Recognition of a replication protein A 14 kDa subunit-like protein by a minibinder

The surface covered by the binder centered on a helix near the target's C-terminus and took in the loops at either end of it, a stretch near the N-terminus and a few nearby strand residues. The target was a replication protein A 14 kDa subunit-like protein from Deuterostomia, possibly a single domain of it.

Target sequence: MAEGQANPRVNASMLPRYEGCLVNLLGKVKSVDQNGTSFVLTSTDNIDIEILLPESLEDSVEGITEVIGSVCPNPRQINCHQYVNHGDIDMDLSLYDEAVKLSHEHEKFFPIMKTNSDNQ

Starting binder, 69 residues in three helices: MSEIEELKELFKKLFKKFKKLAKRYKDPEIINFLFVDLMENFAEAFDDEKKKELAEEVKEEVLKEYFKQ

Backbone model:
């Protein structure tokens, strides 16, 4: 399809606009379900998002985590395709949120519809 | 205004914010990494190969300035 590998970086407030689309959501892990089939990620704009996993976790997930996944019809849930656990690092997530908001002013860089690569 | 000019403006705003924040930390490595990562993601978001090449040139120029100090 498209040669670009980047999925749009978003905060939680943006998720309703991205239903069915792949996004990159960064946040801090708040809790992990006892079954290991989901975890709660607190977004950079302080909204809890449930990350649904296709398989139970074998490893711990904690700290700053990036999630690449598709936004569910419930925009407080994401079907996880990939995640990168950065661990317990000291990062000012409010700065990241400001950066994401600035990028939203330029949303032509991040096409929402990913059915194909044509612009017509 | 072209999409490349809009990217330059976005990078300028991010530069100011990230550089200011990095100065507040004794070890700003993760802050600088995030700045680089965000710029890479924005530059790679273009769907046209010529625009991607131009965005890459802008990104490299901005990163050169960011790490100059």
């Amino acid at each position: 399809m498209a040669e670009g590998q980047a999925n749009p970086r978003v905060n939680a407030s943006m998720l309703p606009r991205y239903e069915g689309c792949l996004v990159n959501l960064l946040g801090k892990v708040k809790s992990v379900d006892q079954n290991g089939t989901s975890f709660v990620l607190t977004s950079t704009d302080n909204i809890d998002i449930e990350i649904l996993l296709p398989e139970s976790l074998e490893d711990s997930v904690e700290g700053i985590t990036e999630v690449i996944g598709s936004v569910c019809p419930n925009p407080r849930q994401i079907n996880c395709h990939q995640y990168v656990n950065h661990g317990d690092i000291d990062m000012d997530l409010s700065l990241y949120d400001e950066a994401v908001k600035l990028s939203h002013e330029h949303e032509k860089f991040f096409p929402i519809m990913k059915t194909n690569s044509d612009n017509q | 205004m072209s999409e490349i000019e809009e990217l330059k403006e976005l990078f300028k705003k991010l530069f100011k914010k990230f550089k200011k924040l990095a100065k507040r930390y004794k070890d700003p490595e993760i802050i600088n990494f995030l700045f680089v990562d965000l710029m890479e993601n924005f530059a790679e978001a273009f769907d046209d190969e010529k625009k991607k090449e131009l965005a890459e040139e802008v990104k490299e120029e901005v990163l050169k300035e960011y790490f100059k100090q």

All structures and effects on binding described here were computed, and none was measured in a laboratory. At each step a script mutated the parent sequence, meaning the best design so far, and the variant was compared with it. The starting binder could not be placed on the target with confidence.

Step 1. When it came to E6D/I31N/L38F, predicted binding to the target got worse. The mutations shortened an acidic side chain in the binder's first helix and, in the second, exchanged isoleucine for a polar residue and leucine for an aromatic one. Neither parent nor variant had a reliable placement, so contacts could not explain the result. The parent sequence was kept.

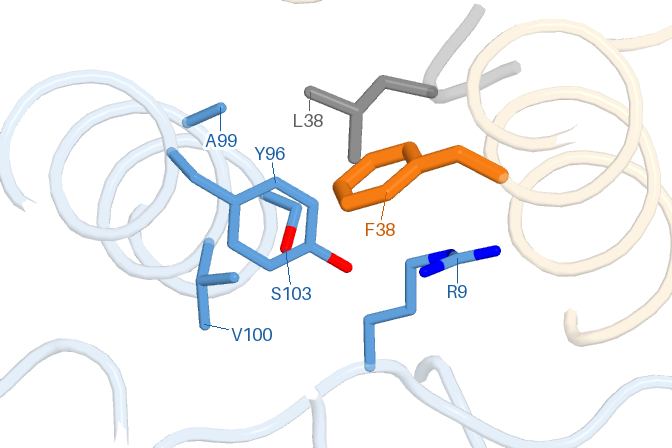
L38F, with the old side chain in gray, the new one in orange and target residues Arg9, Tyr96, Ala99, Val100 and Ser103 in blue. These views use one predicted model apiece and draw its polar contacts as dashes; some don't hold up in repeat predictions, and the text doesn't count them.

Step 2. In the K17R/L21F/K52E variant, predicted recognition of the target was poorer. Two side chains of the binder's first helix grew larger, and a charge in the third was reversed. The binding position remained uncertain, leaving no basis for blaming any one mutation, and the set was dropped.

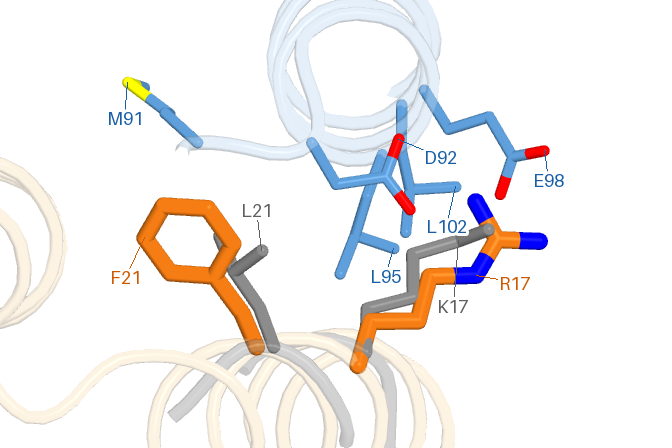
L21F and K17R near target Met91, Asp92, Leu95, Glu98 and Leu102, with the old binder laid onto the new pose.

Step 3. Taken as a pair, L38F/A45S appeared to favor binding strongly in the prediction, and both were carried forward. The binder now had a defined position. Its Phe38 lay against target Arg9, Tyr96, Ala99, Val100 and Ser103, a largely nonpolar patch suited to a broad ring, while its Ser45 made a backbone-to-backbone hydrogen bond with target Met113. Phe38 was a plausible anchor, but L38F had not sufficed among the mutations of step 1, and neither change was tested alone.

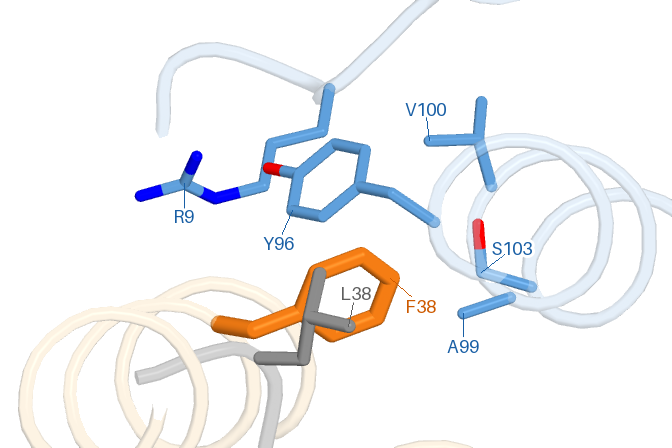
L38F among target Arg9, Tyr96, Ala99, Val100 and Ser103.

Step 4. The binder with K17I was a stronger predicted hit than the parent sequence and replaced it. Binder Lys17 had formed a salt bridge with target Glu98. Ile17 gave that up but stayed against Glu98 and also reached Leu95 and Ala99, suggesting that covering this nonpolar part of the target helix was worth more than the ion pair. Nearby, binder Arg24 switched its salt bridge from target Asp92 to Asp90.

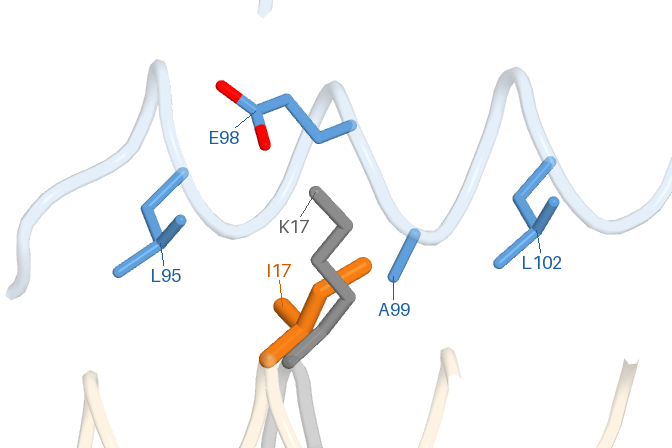
K17I beside target Leu95, Glu98, Ala99 and Leu102.

Step 5. With D37K/F46L/K51E, modelled binding got worse, and the parent sequence stood. Binder Asp37 had paired with target Arg9, though it also lay near the like-charged Glu66; lysine only grazed Arg9. Binder Leu46 lost the contact phenylalanine had made with target Phe110, and binder Glu51 lost the lysine's hydrogen bond to the backbone of target Phe109. Any of these losses could have contributed, and a new salt bridge from binder Asp47 to target Lys114 did not make up for them.

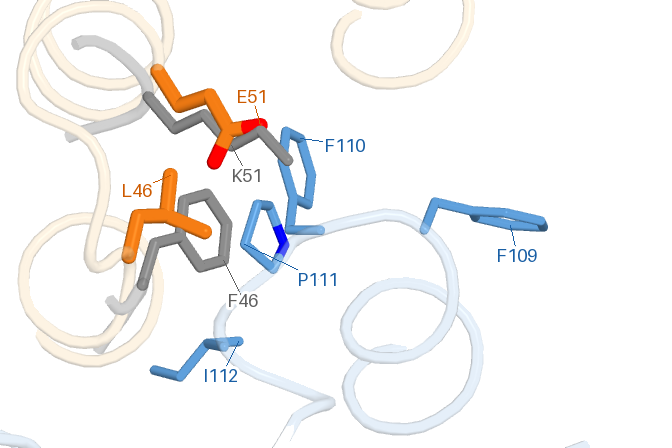
F46L and K51E near target Phe109, Phe110, Pro111 and Ile112.

Step 6. In the L21Y variant, predicted recognition was far poorer, and the mutation was discarded. Binder Leu21 had rested against target Asp92, Leu95 and Tyr96. Tyrosine kept these neighbors, added Met91 and hydrogen-bonded to the backbone of Asp92 and Tyr96, so its own contacts did not explain the decline. The rigid ring may have crowded the site, since binder Ile31 lost target Met91 and binder Arg24 lost its hydrogen bond to the target's Asp90 backbone.

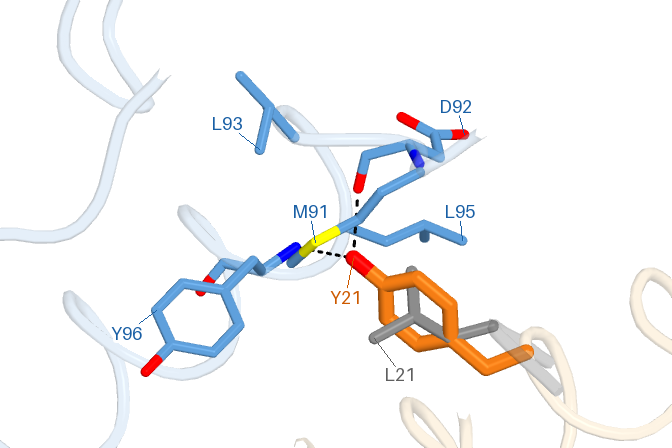
L21Y with target Met91, Asp92, Leu93, Leu95 and Tyr96.

Step 7. Taken together, L21M/N41Y/E44N appeared to favor binding in the model, and all three entered the parent sequence. Binder Met21, nonpolar and flexible, stayed against target Leu95 and Tyr96. Binder Tyr41 gave up the asparagine's hydrogen bond to the backbone of target Gln5 but spread along Ala6, Asn7 and Pro8, and proline is a good partner for an aromatic face. Binder position 44 lost a marginal contact with target Ala6. The broader coverage by Tyr41 may have helped, although the credit could not be divided.

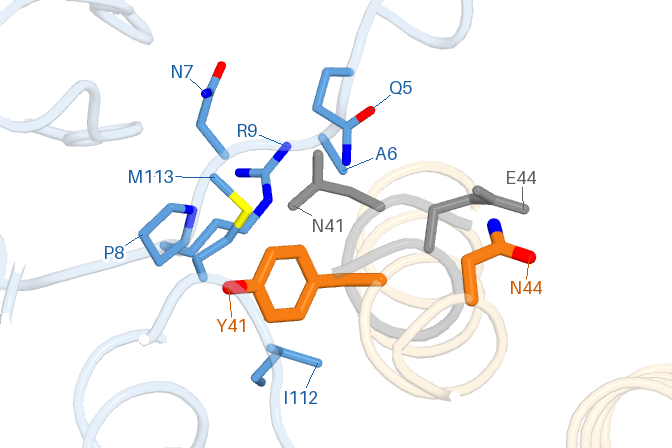
N41Y and E44N near target Gln5, Ala6, Asn7, Pro8, Arg9, Ile112 and Met113.

Step 8. The binder with L7M/F42V was a weaker predicted hit than the parent sequence and was set aside. Binder Leu7 had leaned on target Phe110, whereas methionine only brushed Phe109. At binder position 42, valine touched target Phe110 but no longer reached Ser103 as phenylalanine had. A looser fit around the end of the target helix was one possible cause.

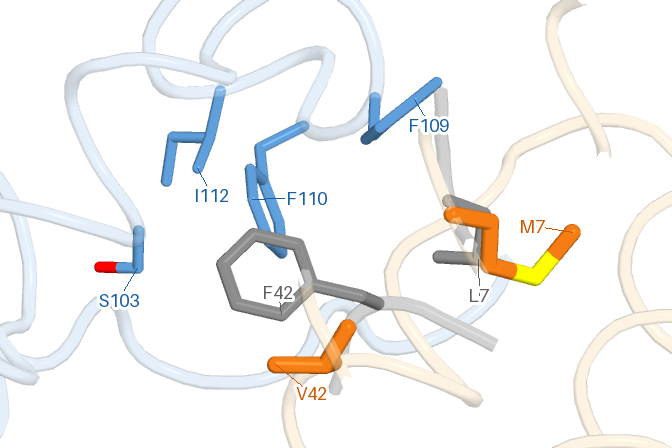
F42V and L7M near target Ser103, Phe109, Phe110 and Ile112.

Step 9. When it came to L7V/I17M/F42T, predicted binding got much worse, and none was retained. Binder Met17 kept the isoleucine's partners, target Leu95, Glu98 and Ala99. The smaller Val7 and Thr42, however, made no lasting contact with the target, giving up Phe110 and Ser103 respectively. Together with step 8, this suggested that the original leucine, the phenylalanine or both filled space that the replacements left open.

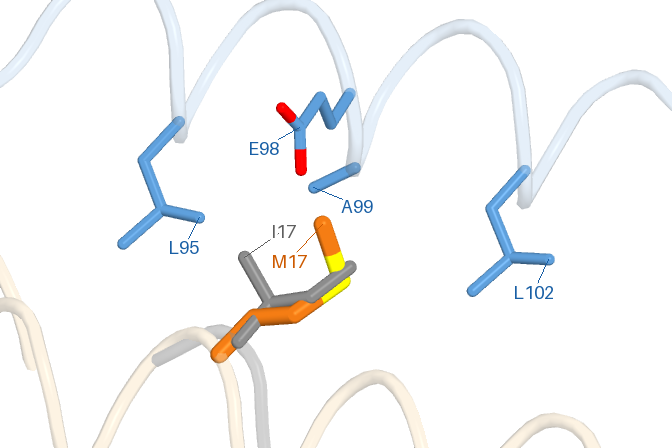
I17M beside target Leu95, Glu98, Ala99 and Leu102.

Step 10. In the I30L variant, modelled recognition was intact but no better, so the parent sequence was unchanged. Binder Leu30 touched target His86 and Ile89, as isoleucine had, and added Met91. This edge of the interface seemed to accept either branching of an aliphatic side chain.

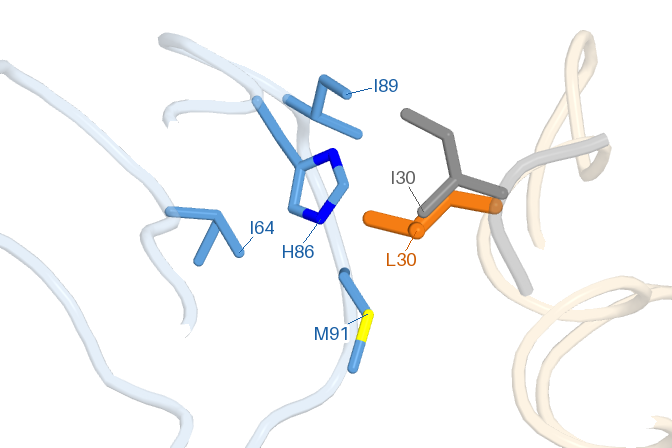
I30L near target Ile64, His86, Ile89 and Met91.

Step 11. Taken on its own, E3R appeared to be binding-neutral in the prediction and was not adopted. Binder Glu3 had only skimmed target Phe109 and Phe110, while arginine hydrogen-bonded to the Phe109 backbone. A bond at the rim of an interface competes with water, which may be why it brought no clear gain.

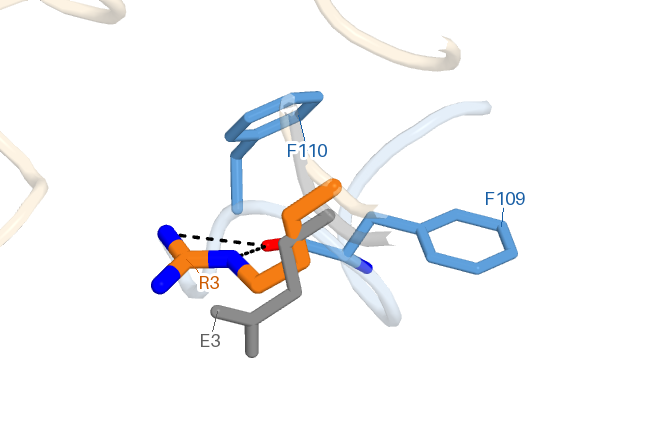
E3R next to target Phe109 and Phe110.

Step 12. The binder with L14F/Y25L was a stronger predicted hit and became the parent sequence. Binder Phe14 kept the leucine's contacts with target Ala99 and Leu102 and extended to Ser103; small residues on a helix leave room for a ring. In the binder's first loop, Leu25 gave up the tyrosine's hydrogen bonds to the backbone of target Asp90 and Asp92, and lay against Ile89 and Asp90 instead of Asp90 and Met91. Binder Arg24 now paired with both aspartates. Closer nonpolar packing may have outweighed the lost bonds, but neither mutation was isolated.

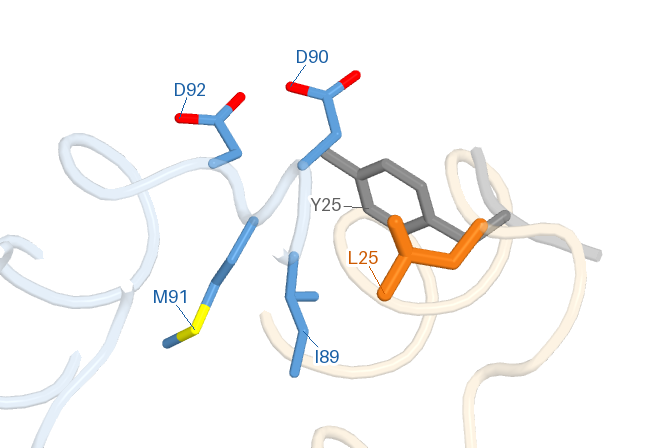
Y25L beside target Ile89, Asp90, Met91 and Asp92.

Step 13. With R24K/Y41R, computed binding got worse, and the pair was dropped. Binder Lys24 kept the salt bridge to target Asp92 but lost Asp90, which arginine's broader charged group had also engaged. Binder Arg41 left target Pro8 and hydrogen-bonded to the Asn7 backbone, bringing its charge close to that of target Arg9. Either the lost pairing or the repulsion could have been responsible.

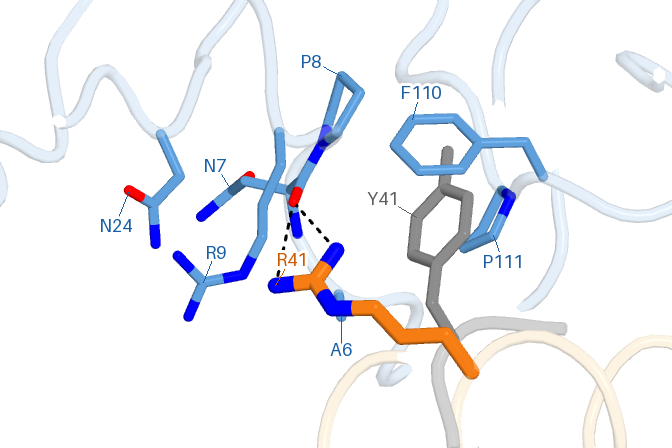
Y41R near target Ala6, Asn7, Pro8, Arg9, Asn24, Phe110 and Pro111.

Step 14. In the M39L/Y41R variant, predicted recognition was essentially intact, and the parent sequence stayed in place. Binder position 39 had no sustained contact with the target as either residue. Binder Arg41 again bonded to the target's Asn7 backbone and lay close to Arg9. Its tolerance here pointed to R24K as the likelier liability in step 13, unless M39L had compensated indirectly.

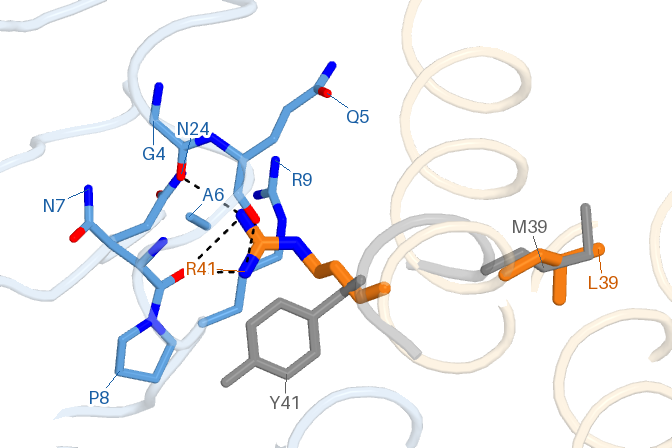
Y41R and M39L, shown with target Gly4, Gln5, Ala6, Asn7, Pro8, Arg9 and Asn24.

Step 15. Taken on its own, F46A appeared to disfavor binding severely in the model and was rejected. From the loop after the binder's second helix, Phe46 had lain against target Phe110 and Pro111. Alanine reached neither, and binder Ser45 also lost target Ile112. Since leucine had likewise failed to hold contact in step 5, the site seemed to need the reach and flat face of an aromatic ring.

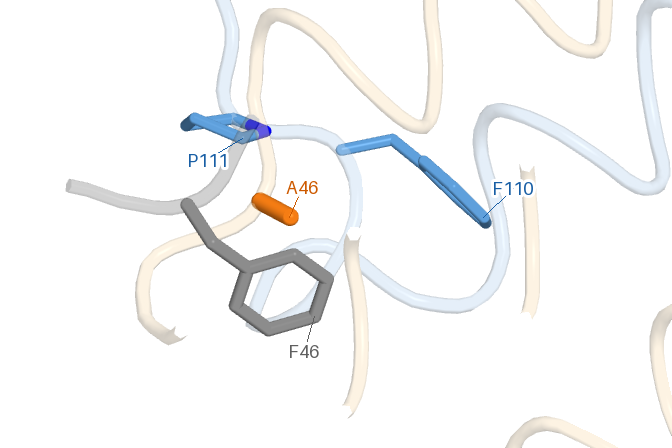
F46A opposite target Phe110 and Pro111.

Step 16. The binder with F15L/L54E was a predicted hit comparable to the parent sequence, which was retained. Neither binder position had lasting contact with the target before or after. That probably explained why a smaller side chain in the first helix and a new charge in the third mattered so little.

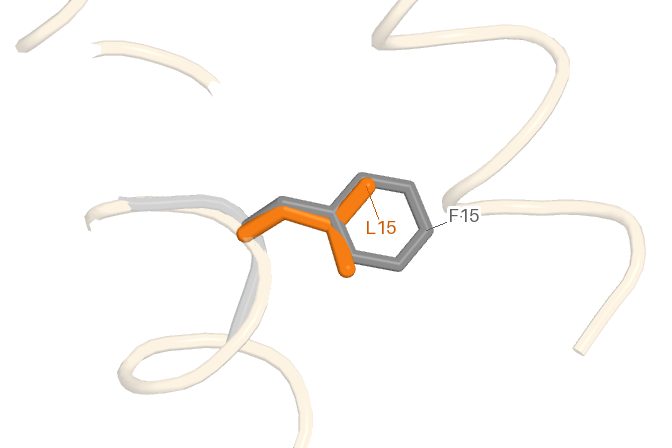
F15L, with no target residue close enough to be drawn.

Step 17. When it came to K13Q/M21E, predicted binding got far worse, and both were discarded. Binder Gln13 still touched target Leu102 but lost the lysine's hydrogen bond to His106. Binder Met21 had by now settled among target Met91, Leu95 and Tyr96. Glutamate kept only Leu95 of these and, while bonding to the Asp92 backbone, sat near that residue's negative charge. An acid in this greasy, acid-edged site was the likelier cause, though K13Q may have shared in it.

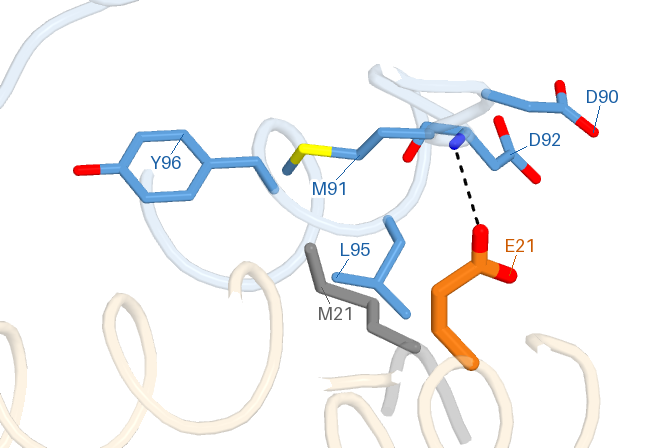
M21E among target Asp90, Met91, Asp92, Leu95 and Tyr96.

Step 18. In the E6K/L10V/N44L variant, modelled recognition was poorer, and the parent sequence was kept. Binder Leu10 had spanned target Leu102, His106 and Phe110, but the shorter valine reached only His106. Binder Lys6 held target Phe109 and lost Phe110, as binder Leu7 also did, while position 44 remained clear of the target. Uncovering Phe110 was a plausible reason for the decline.

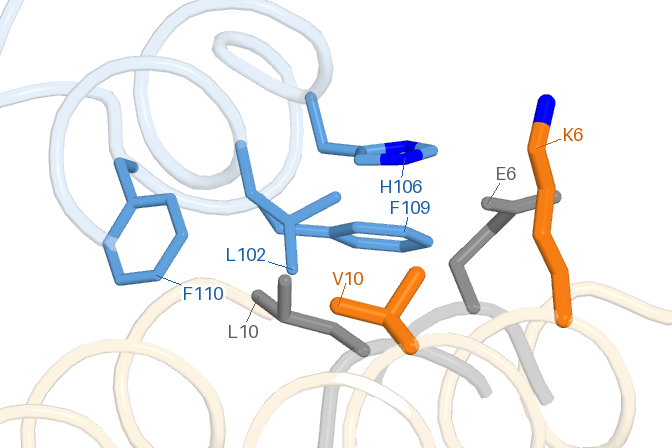
L10V and E6K near target Leu102, His106, Phe109 and Phe110.

The best design overall was the one from step 12, carrying L14F/K17I/L21M/Y25L/L38F/N41Y/E44N/A45S. It was predicted to bind far better than the start, with a confidently modelled interface.

Final binder: MSEIEELKELFKKFFKIFKKMAKRLKDPEIINFLFVDFMEYFANSFDDEKKKELAEEVKEEVLKEYFKQ

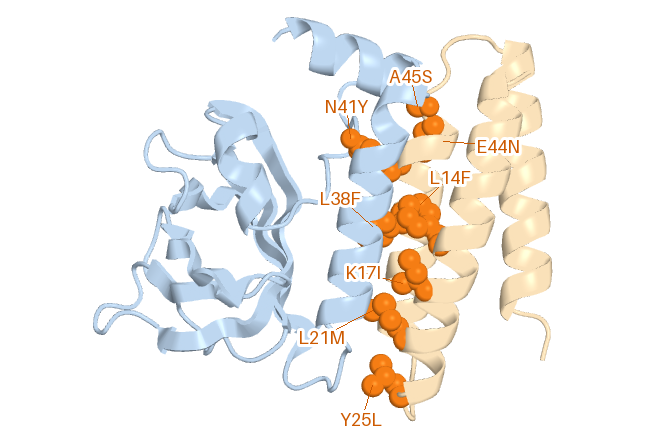
The final complex, with the target in pale blue, the binder in pale orange and side chains that differ from the start as orange spheres.

The predictions favored a continuous nonpolar cover over the target helix from Leu95 to Ser103, supplied by binder Leu10, Phe14, Ile17, Met21 and Phe38. Aromatic rings suited positions 14 and 38, though both arrived with other mutations. Position 17 did better with isoleucine than lysine, and position 21 suited leucine or methionine. Beyond the helix, target Phe110 and Pro111 called for an aromatic ring at binder position 46, apparently supported around Phe110 by Leu7, Leu10 and Phe42.

At the edges, the favored design set binder Arg24 against target Asp90 and Asp92, binder Asp37 against target Arg9 and binder Lys13 against target His106, although none of these pairings was tested alone. Binder positions 3, 15, 30, 39, 41 and 54 tolerated the replacements tried in at least one variant. The predictions argued against tyrosine or an acid at position 21, against shrinking position 46, and more tentatively against smaller side chains at 7, 10 and 42. Added hydrogen bonds were no dependable substitute for a close nonpolar fit.